Sequence Changes in a Minibinder Against an N-Acetyltransferase from Vibrio caribbeanicus

The target was a GCN5-related N-acetyltransferase from Vibrio caribbeanicus, shown here as a sequence that may be one domain of the full protein. Enzymes of this family transfer an acetyl group from acetyl-coenzyme A to their substrates. The structures and the binding outcomes below were all computed; no laboratory measurement supports them.

Target sequence: MIKKLDHSYSTDAQSILDLSLLSYRVEADLLGLVDFPPLGEKREQITESTSEFWGYFQDRRLIGVVEVEKGQRSNINRLVVDPKVFRQGAGRKLVQHVLSTYRVCSVTTAKQNLPAISLYRSEGFRSVESFFVEPSLELTTFHTG

The site on the target combined three kinds of surface. Acidic residues were spread across it, among them Glu27, Glu48, Glu69 and Glu129. A nonpolar group included Phe36, Pro37, Pro38, Phe131, Val133 and Leu139. Polar residues such as Gln45, Asn75 and Thr108 lay among them.

The binder was a 71-residue helical minibinder.

Starting sequence: QEELEEELLDILELFKAGRTAEARRRLAKLKKKASGKLRKAIERIMQNMLFGYLIFKRYIKEEEEEEEEEQ

Here is the predicted structure of the unmutated complex.
Amino acid sequence: MIKKLDHSYSTDAQSILDLSLLSYRVEADLLGLVDFPPLGEKREQITESTSEFWGYFQDRRLIGVVEVEKGQRSNINRLVVDPKVFRQGAGRKLVQHVLSTYRVCSVTTAKQNLPAISLYRSEGFRSVESFFVEPSLELTTFHTG
Amino acid sequence: QEELEEELLDILELFKAGRTAEARRRLAKLKKKASGKLRKAIERIMQNMLFGYLIFKRYIKEEEEEEEEEQ
Repeated sequence: MIKKLDHSYSTDAQSILDLSLLSYRVEADLLGLVDFPPLGEKREQITESTSEFWGYFQDRRLIGVVEVEKGQRSNINRLVVDPKVFRQGAGRKLVQHVLSTYRVCSVTTAKQNLPAISLYRSEGFRSVESFFVEPSLELTTFHTG
Repeated sequence: QEELEEELLDILELFKAGRTAEARRRLAKLKKKASGKLRKAIERIMQNMLFGYLIFKRYIKEEEEEEEEEQ
């Protein structure tokens, strides 16, 4: 079940943070990043956000979150799924929810994050630019529409 | 011009501190005033705040390299 989260409430914000930090640690390890400032995210960064947050729930447990910043093209700012529970395609269902809720979307991710790349391509995102931020780290931006 | 760059440097400190919500808010304001390479950099940062610090560092490095070539 996908529900809009009230990220201004401390309980919802803490749940988003806990799940995000798990995902960020996995991504930092995957990419070999030693200094990864998002691992220092605090709950206030979520409660103060103007984004919309959607949660994927299984048996009343939050197992996935997508954060979207609305605009002419709405950007997926984070997509995190709990790696420790049975996979139910939560990431794909969250992305499908975003595409049905927002008209045109964008997302930027590391090319080395092959699962994310595969997911976005399979849902109809197309790469519109790529750029290096380090010699060994290339990001790609996807658009729909 | 110099005003926009000073704001950008202030935002970089927010990234170093992990204060991404405040950084995003200020980047949105800055984007409305920016053009050219600066606006492009801000757009890229806002599209992935996870890597925003690295995108920021890349932009600054590229600006420093251009200044060195002009000397």

In the starting model, the binder's Arg24 formed a salt bridge with the target's Glu69, while Lys40 and Arg44 both paired with Glu129. Leu50 and Phe51, in a loop, met the nonpolar group around Phe36, and Leu54 and Ile55, in helix 4, lay against Val133. Each mutant below was compared with the running best, which at first was this starting design.

1. The first mutant carried I55D, in helix 4. For this binder, I55D was predicted to hinder binding strongly, and the running best stayed unchanged. Ile55 had rested against the target's Phe131, Val133 and Leu139. The position of Asp55 was modelled too uncertainly for its contacts to be read. A likely reason is that the change put a negative charge among nonpolar neighbors.

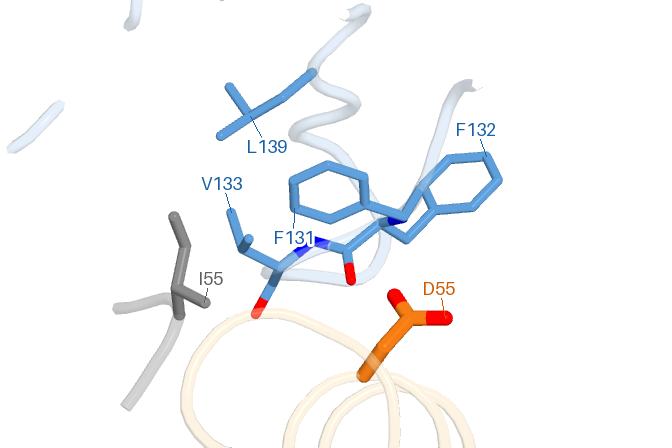
Close-up of I55D laid onto the earlier design's pose, with the old side chain in gray, the new one in orange and the target's Phe131, Phe132, Val133 and Leu139 in blue. Each close-up shows one of several predicted models, with close polar atoms joined by dashes; the text counts only contacts that most of the models share.

2. The next mutant carried R24K, in helix 2. The model suggested that R24K left affinity for the target far higher than before, and the change was carried forward. Lys24 kept both the contact and the salt bridge that Arg24 had made with the target's Glu69. The pose shifted: the binder's Phe15 now met Gln45 and the backbone of Lys16 bonded to Lys42, while backbone hydrogen bonds from Thr20 and Ala21 to Gln45 were lost. These contacts do not account for so large a gain.

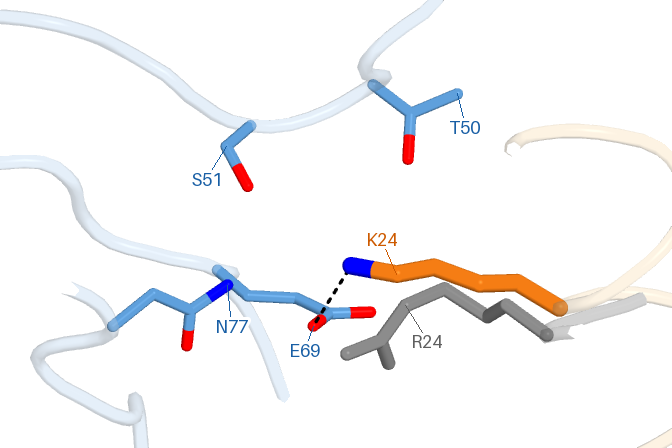
Close-up of R24K, with the old binder laid onto the new pose and the target's Thr50, Ser51, Glu69 and Asn77 drawn.

3. This mutant combined N48A and F51L, both in the loop before helix 4. It was predicted to bind the target far less avidly than the running best, so neither change was kept. Asn48 had only grazed the target's Thr108, whereas Phe51 had lain against Phe36, Pro37, Pro38, Leu137 and Leu139. Neither new side chain could be placed reliably. The loss of Phe51's aromatic ring from that nonpolar patch may have mattered, but the pair did not separate the two effects.

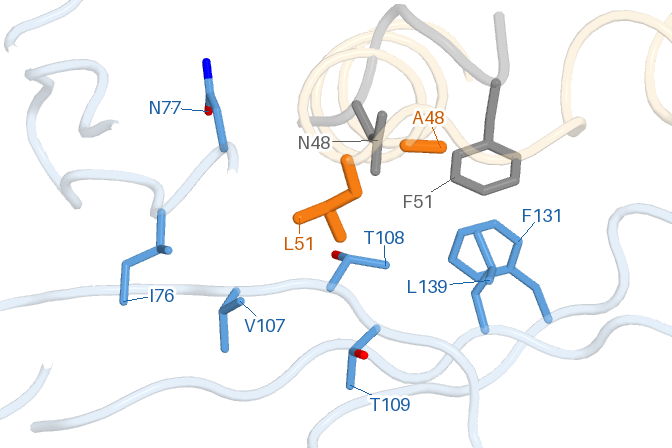
Close-up of N48A and F51L laid onto the earlier design's pose, with the target's Ile76, Asn77, Val107, Thr108, Thr109, Phe131 and Leu139 drawn.

4. Here L50R was combined with F51L, again in the loop. For this mutant, the interface with the target was predicted to bind worse, and the running best stood. Leu50 had touched the target's Pro38 and Glu41; Arg50 lay against Tyr24 and Pro38 and formed a salt bridge with Glu27. Leu51 kept contact with Phe36, Pro38 and Leu139 but lost Pro37 and Leu137. The smaller side chain at position 51 may have cost more than the new charge pair returned, although the two changes were not tested apart.

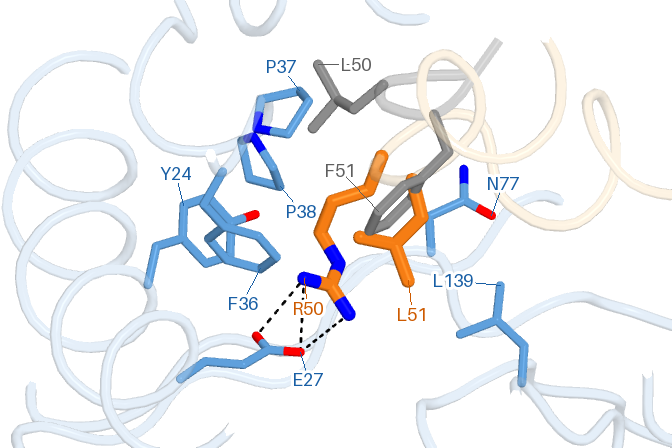
Close-up of L50R and F51L, with the target's Tyr24, Glu27, Phe36, Pro37, Pro38, Asn77 and Leu139 drawn.

5. This mutant joined R19N, in the loop before helix 2, with R44I, in helix 3. Predicted affinity for R19N with R44I: a large decline from the running best, which was retained. Arg19 had made no lasting contact with the target. Arg44 had paired with Glu129 and lain against Phe131. The new side chains could not be placed with confidence. Isoleucine has no charge to offer Glu129, which makes R44I the likelier source of the loss, though not a proven one.

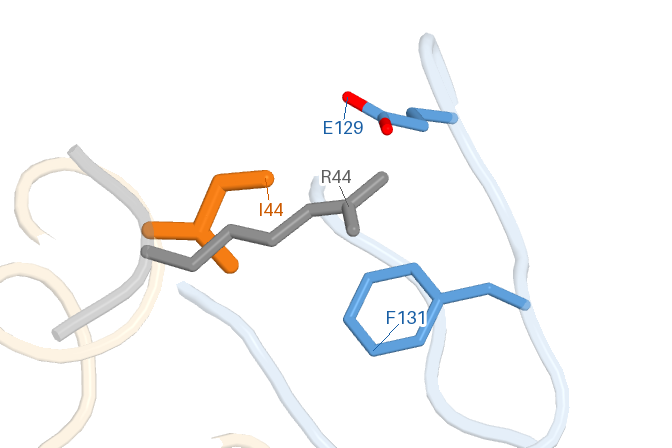
Close-up of R44I, with the target's Glu129 and Phe131 drawn.

6. The next mutant carried K24N, in helix 2, and R58Y, in helix 4. For this binder, the pair was predicted to hinder binding, and it was not carried forward. Lys24 had held its salt bridge with the target's Glu69; Asn24 instead formed a hydrogen bond with Thr50. Arg58 had lightly touched Phe132 and Val133, while Tyr58 made fuller contact with both and with Glu134. The added contact at position 58 did not rescue the mutant, perhaps because uncharged asparagine gave up the charge pair with Glu69.

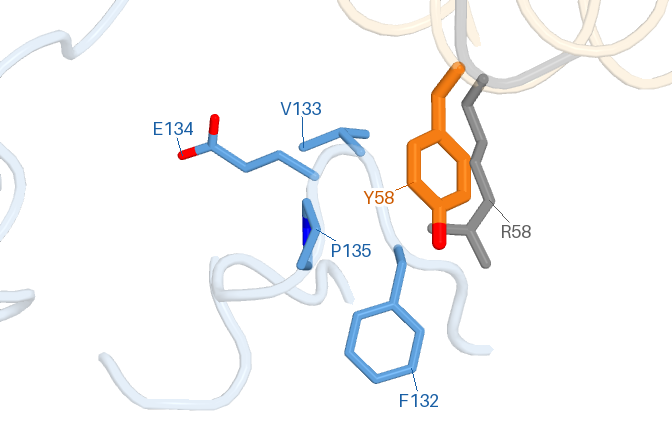
Close-up of R58Y, with the target's Phe132, Val133, Glu134 and Pro135 drawn.

7. This mutant combined G18E, in the loop before helix 2, with L50M, in the loop before helix 4. The model suggested that the pair left affinity for the target about where it was, and the running best was kept. Gly18 had brushed the target's Glu44, Gln45 and Glu48; Glu18 lay against Lys42 and Glu44, with its negative charge close to that of Glu44. Met50 kept Leu50's contacts with Pro38 and Glu41 and added Pro37. Leucine and methionine are both nonpolar, which may be why little changed at position 50.

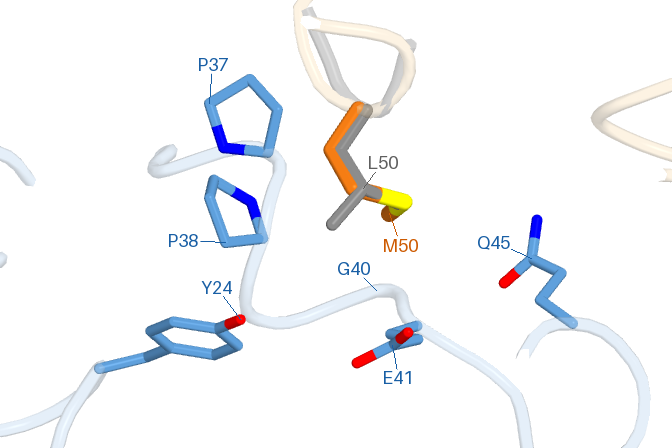
Close-up of L50M, with the target's Tyr24, Pro37, Pro38, Gly40, Glu41 and Gln45 drawn.

8. A single change, R58Q in helix 4, was tested next. The R58Q mutant was predicted to bind the target about as well as the running best, and it was not adopted at this point. Arg58 had only skimmed the target's Phe132 and Val133, and Gln58 settled against Val133. Arg58 had no salt bridge to lose in this pose, which fits the lack of effect.

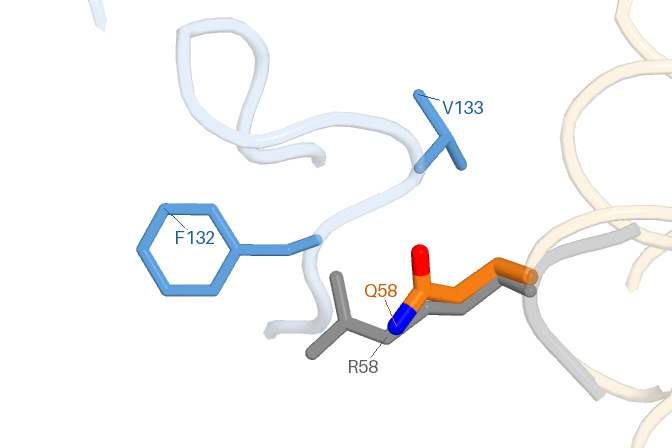
Close-up of R58Q, with the target's Phe132 and Val133 drawn.

9. This mutant paired N48A with L50R in the loop. For this mutant, the interface with the target was predicted to bind better, and both changes entered the running best. Ala48 lay against the target's Thr108, which Asn48 had hardly reached. Arg50 kept contact with Pro38 and gained a salt bridge with Glu27. That pairing of opposite charges may have helped, but the two changes were not separated. Each had earlier appeared in a losing mutant beside F51L, which casts further suspicion on the loss of Phe51.

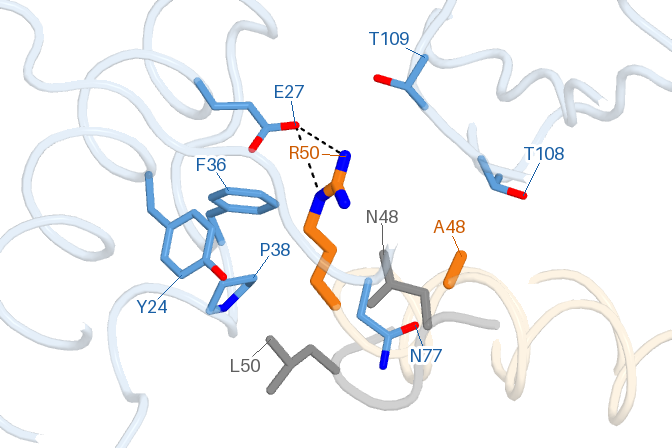
Close-up of N48A and L50R, with the target's Tyr24, Glu27, Phe36, Pro38, Asn77, Thr108 and Thr109 drawn.

10. The next mutant carried T20S, in helix 2, together with R58Q, in helix 4. Predicted affinity for T20S with R58Q: an improvement over the running best, so both changes were carried forward. Ser20 kept the side-chain hydrogen bond that Thr20 had made to the backbone of the target's Gln45, and position 58 stayed against Val133. The contacts therefore do not explain the gain. R58Q alone had been neutral in an earlier background, which hints at a contribution from T20S without proving it.

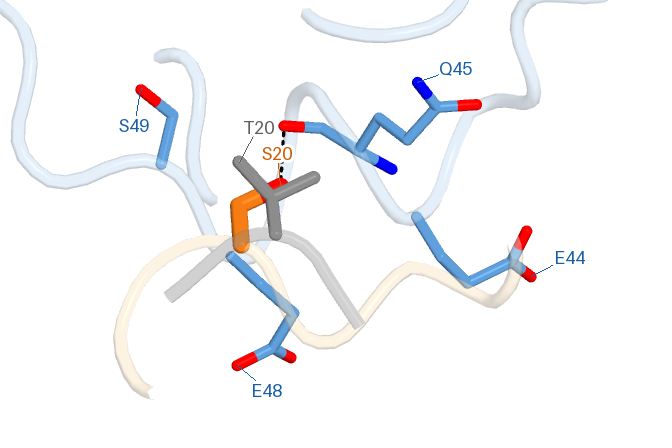
Close-up of T20S, with the target's Glu44, Gln45, Glu48 and Ser49 drawn.

11. This mutant combined F15I, in helix 1, with L54I, in helix 4. For this binder, the pair was predicted to hinder binding strongly, and the running best was unchanged. Phe15 had lain against the target's Gln45, and Leu54 against Pro37, Val133 and Glu134. Neither isoleucine held a steady contact. Hydrogen bonds from Ser20 to Gln45 and from the backbone of Gln47 to Asn75 also disappeared. Isoleucine is nonpolar too, so the differing size and shape of the side chains may be to blame; which change did more is unknown.

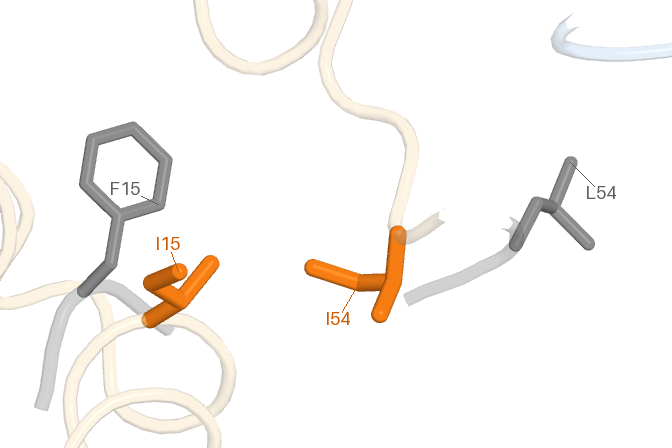
Close-up of F15I and L54I, with the old binder laid onto the new pose and no target residue close enough to be drawn.

12. Here A21I, in helix 2, was joined with R50Y, in the loop before helix 4. The model suggested that the pair left affinity for the target lower than before, and neither change was kept. Ile21 made firmer contact with the target's Glu48 and Thr50 than Ala21 had. Tyr50 lay against Pro38 and formed a hydrogen bond with Glu41, but contact with Tyr24 and the salt bridge with Glu27 were gone. An uncharged tyrosine may be a poor substitute for arginine beside Glu27, though A21I could also have contributed.

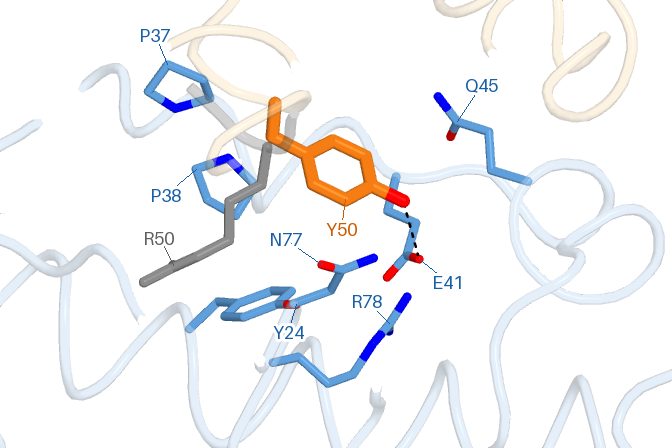
Close-up of R50Y, with the target's Tyr24, Pro37, Pro38, Glu41, Gln45, Asn77 and Arg78 drawn.

13. This mutant carried S20T, in helix 2, and R44I, in helix 3. It was predicted to bind the target far less avidly than the running best, which stood. Thr20 shifted its side-chain hydrogen bond from the backbone of the target's Gln45 to that of Glu48. Ile44 still touched Phe131 but lost the salt bridge with Glu129. As in the earlier mutant with R44I, the missing positive charge is a plausible cause, though S20T was not excluded.

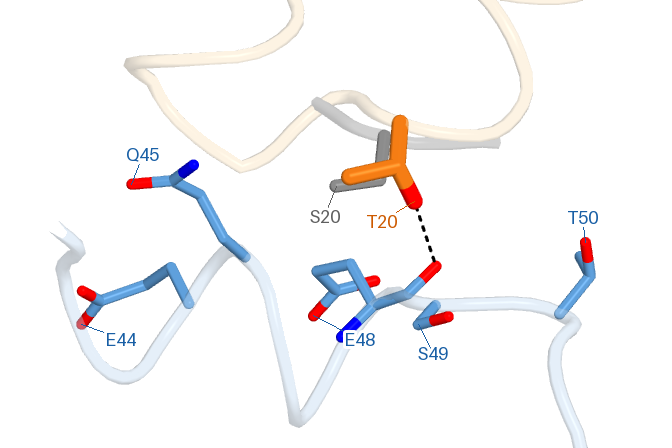
Close-up of S20T, with the target's Glu44, Gln45, Glu48, Ser49 and Thr50 drawn.

14. The next mutant combined K16F, in helix 1, with Q47K, in helix 3. For this mutant, the interface with the target was predicted to bind much worse, and both changes were dropped. Phe16 gained contact with the target's Pro37. Lys47 formed a salt bridge with Glu129, but the backbone hydrogen bond from position 47 to Asn75 was lost, as was Ser20's bond to Gln45. Glu129 already had Lys40 and Arg44 as partners, so another positive charge may have added little.

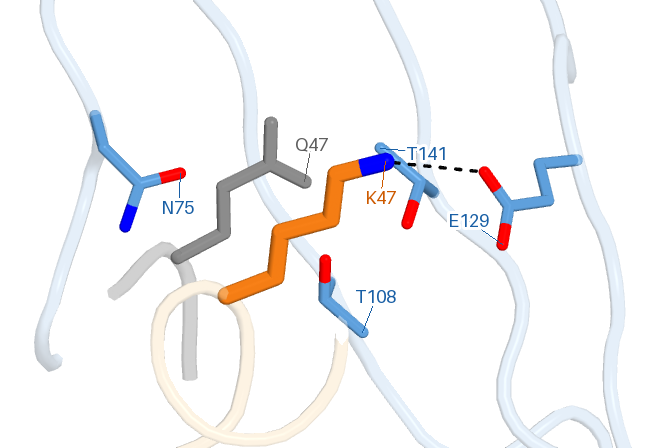
Close-up of Q47K, with the target's Asn75, Thr108, Glu129 and Thr141 drawn.

15. A single change, I55Y in helix 4, followed. Predicted affinity for I55Y: a large decline from the running best, which was retained. Ile55 had touched the target's Phe131; Tyr55 touched both Phe131 and Val133. The extra contact brought no predicted benefit. Like aspartate, tyrosine carries a polar group, which may suit these nonpolar neighbors poorly.

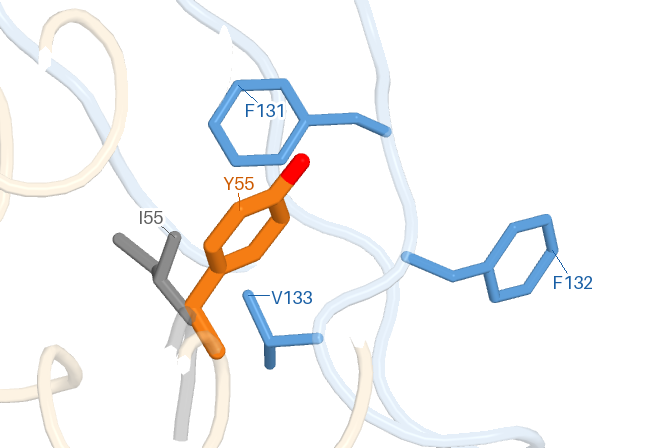
Close-up of I55Y, with the target's Phe131, Phe132 and Val133 drawn.

16. This mutant paired Q47L, in helix 3, with L54K, in helix 4. For this binder, the pair was predicted to hinder binding strongly, and the running best stayed in place. The backbone of Gln47 had bonded to the target's Asn75, and Leu54 had lain against Pro37, Val133 and Glu134. Neither replacement had a dependable modelled position. A charged lysine near Pro37 and Val133 may have been unfavorable, but the share of each change is unknown.

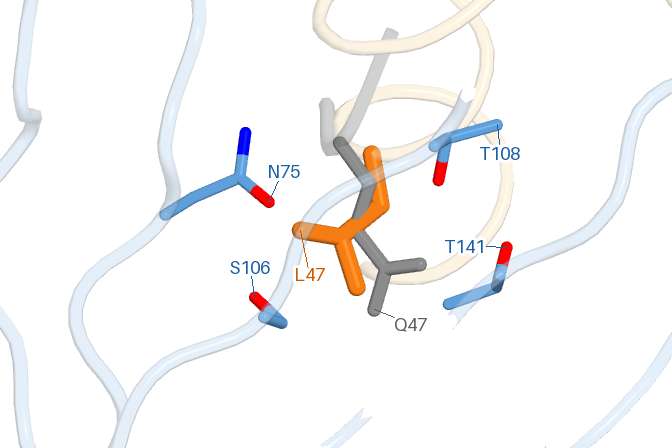
Close-up of Q47L laid onto the earlier design's pose, with the target's Asn75, Ser106, Thr108 and Thr141 drawn.

17. This mutant combined Q47E, in helix 3, with A48K, in the adjoining loop. The model suggested that the pair left affinity for the target far lower than before, and neither change was adopted. Glu47 kept the backbone hydrogen bond to the target's Asn75, and Lys48 added a side-chain bond to the backbone of Thr108. Meanwhile, Arg50 lost its salt bridge with Glu27 and came close to the like-charged Arg78. That lost charge pair may explain part of the decline.

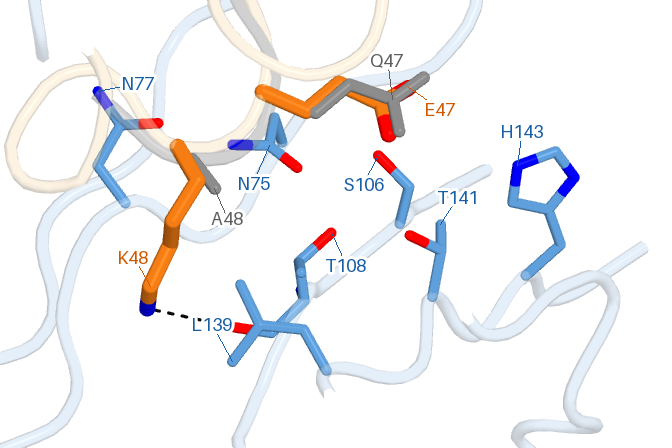
Close-up of Q47E and A48K, with the target's Asn75, Asn77, Ser106, Thr108, Leu139, Thr141 and His143 drawn.

The best design overall was therefore the one carrying T20S, R24K, N48A, L50R and R58Q. It was predicted to bind far better than the starting design.

Final sequence: QEELEEELLDILELFKAGRSAEAKRRLAKLKKKASGKLRKAIERIMQAMRFGYLIFKQYIKEEEEEEEEEQ

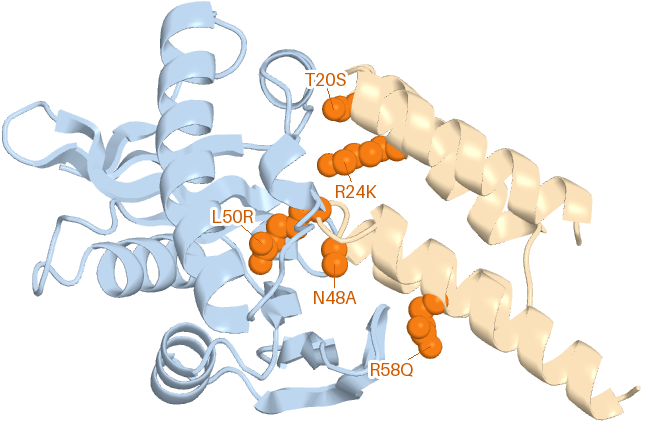
The whole final complex, with the target in pale blue, the binder in pale orange and the side chains that differ from the start as orange spheres.

The predictions favored a binder that matched positive charges to this target's acidic residues and kept nonpolar side chains against its nonpolar patch. Lysine at position 24 faced Glu69 and had the clearest support, since R24K was tested alone. Arginine at 44 faced Glu129, and both mutants that replaced it with isoleucine fell sharply, though each held a second change. Lysine at 40 shared Glu129 but was never varied. Arginine at 50 suited Glu27 when position 51 stayed phenylalanine.

Isoleucine at 55 was the best-supported nonpolar choice, as aspartate and tyrosine each failed alone. Phenylalanine at 51 and leucine at 54 were also favored, with less certainty because their replacements came in pairs. Glutamine at 47 was best left alone: lysine, leucine and glutamate all accompanied large losses, always beside another change. Small residues served at 48 (alanine) and 20 (serine), while position 58 tolerated glutamine.

The patterns to avoid were polar groups at 55, loss of positive charge at 44, and trust in added contacts alone, since several mutants gained contacts yet were predicted to bind worse.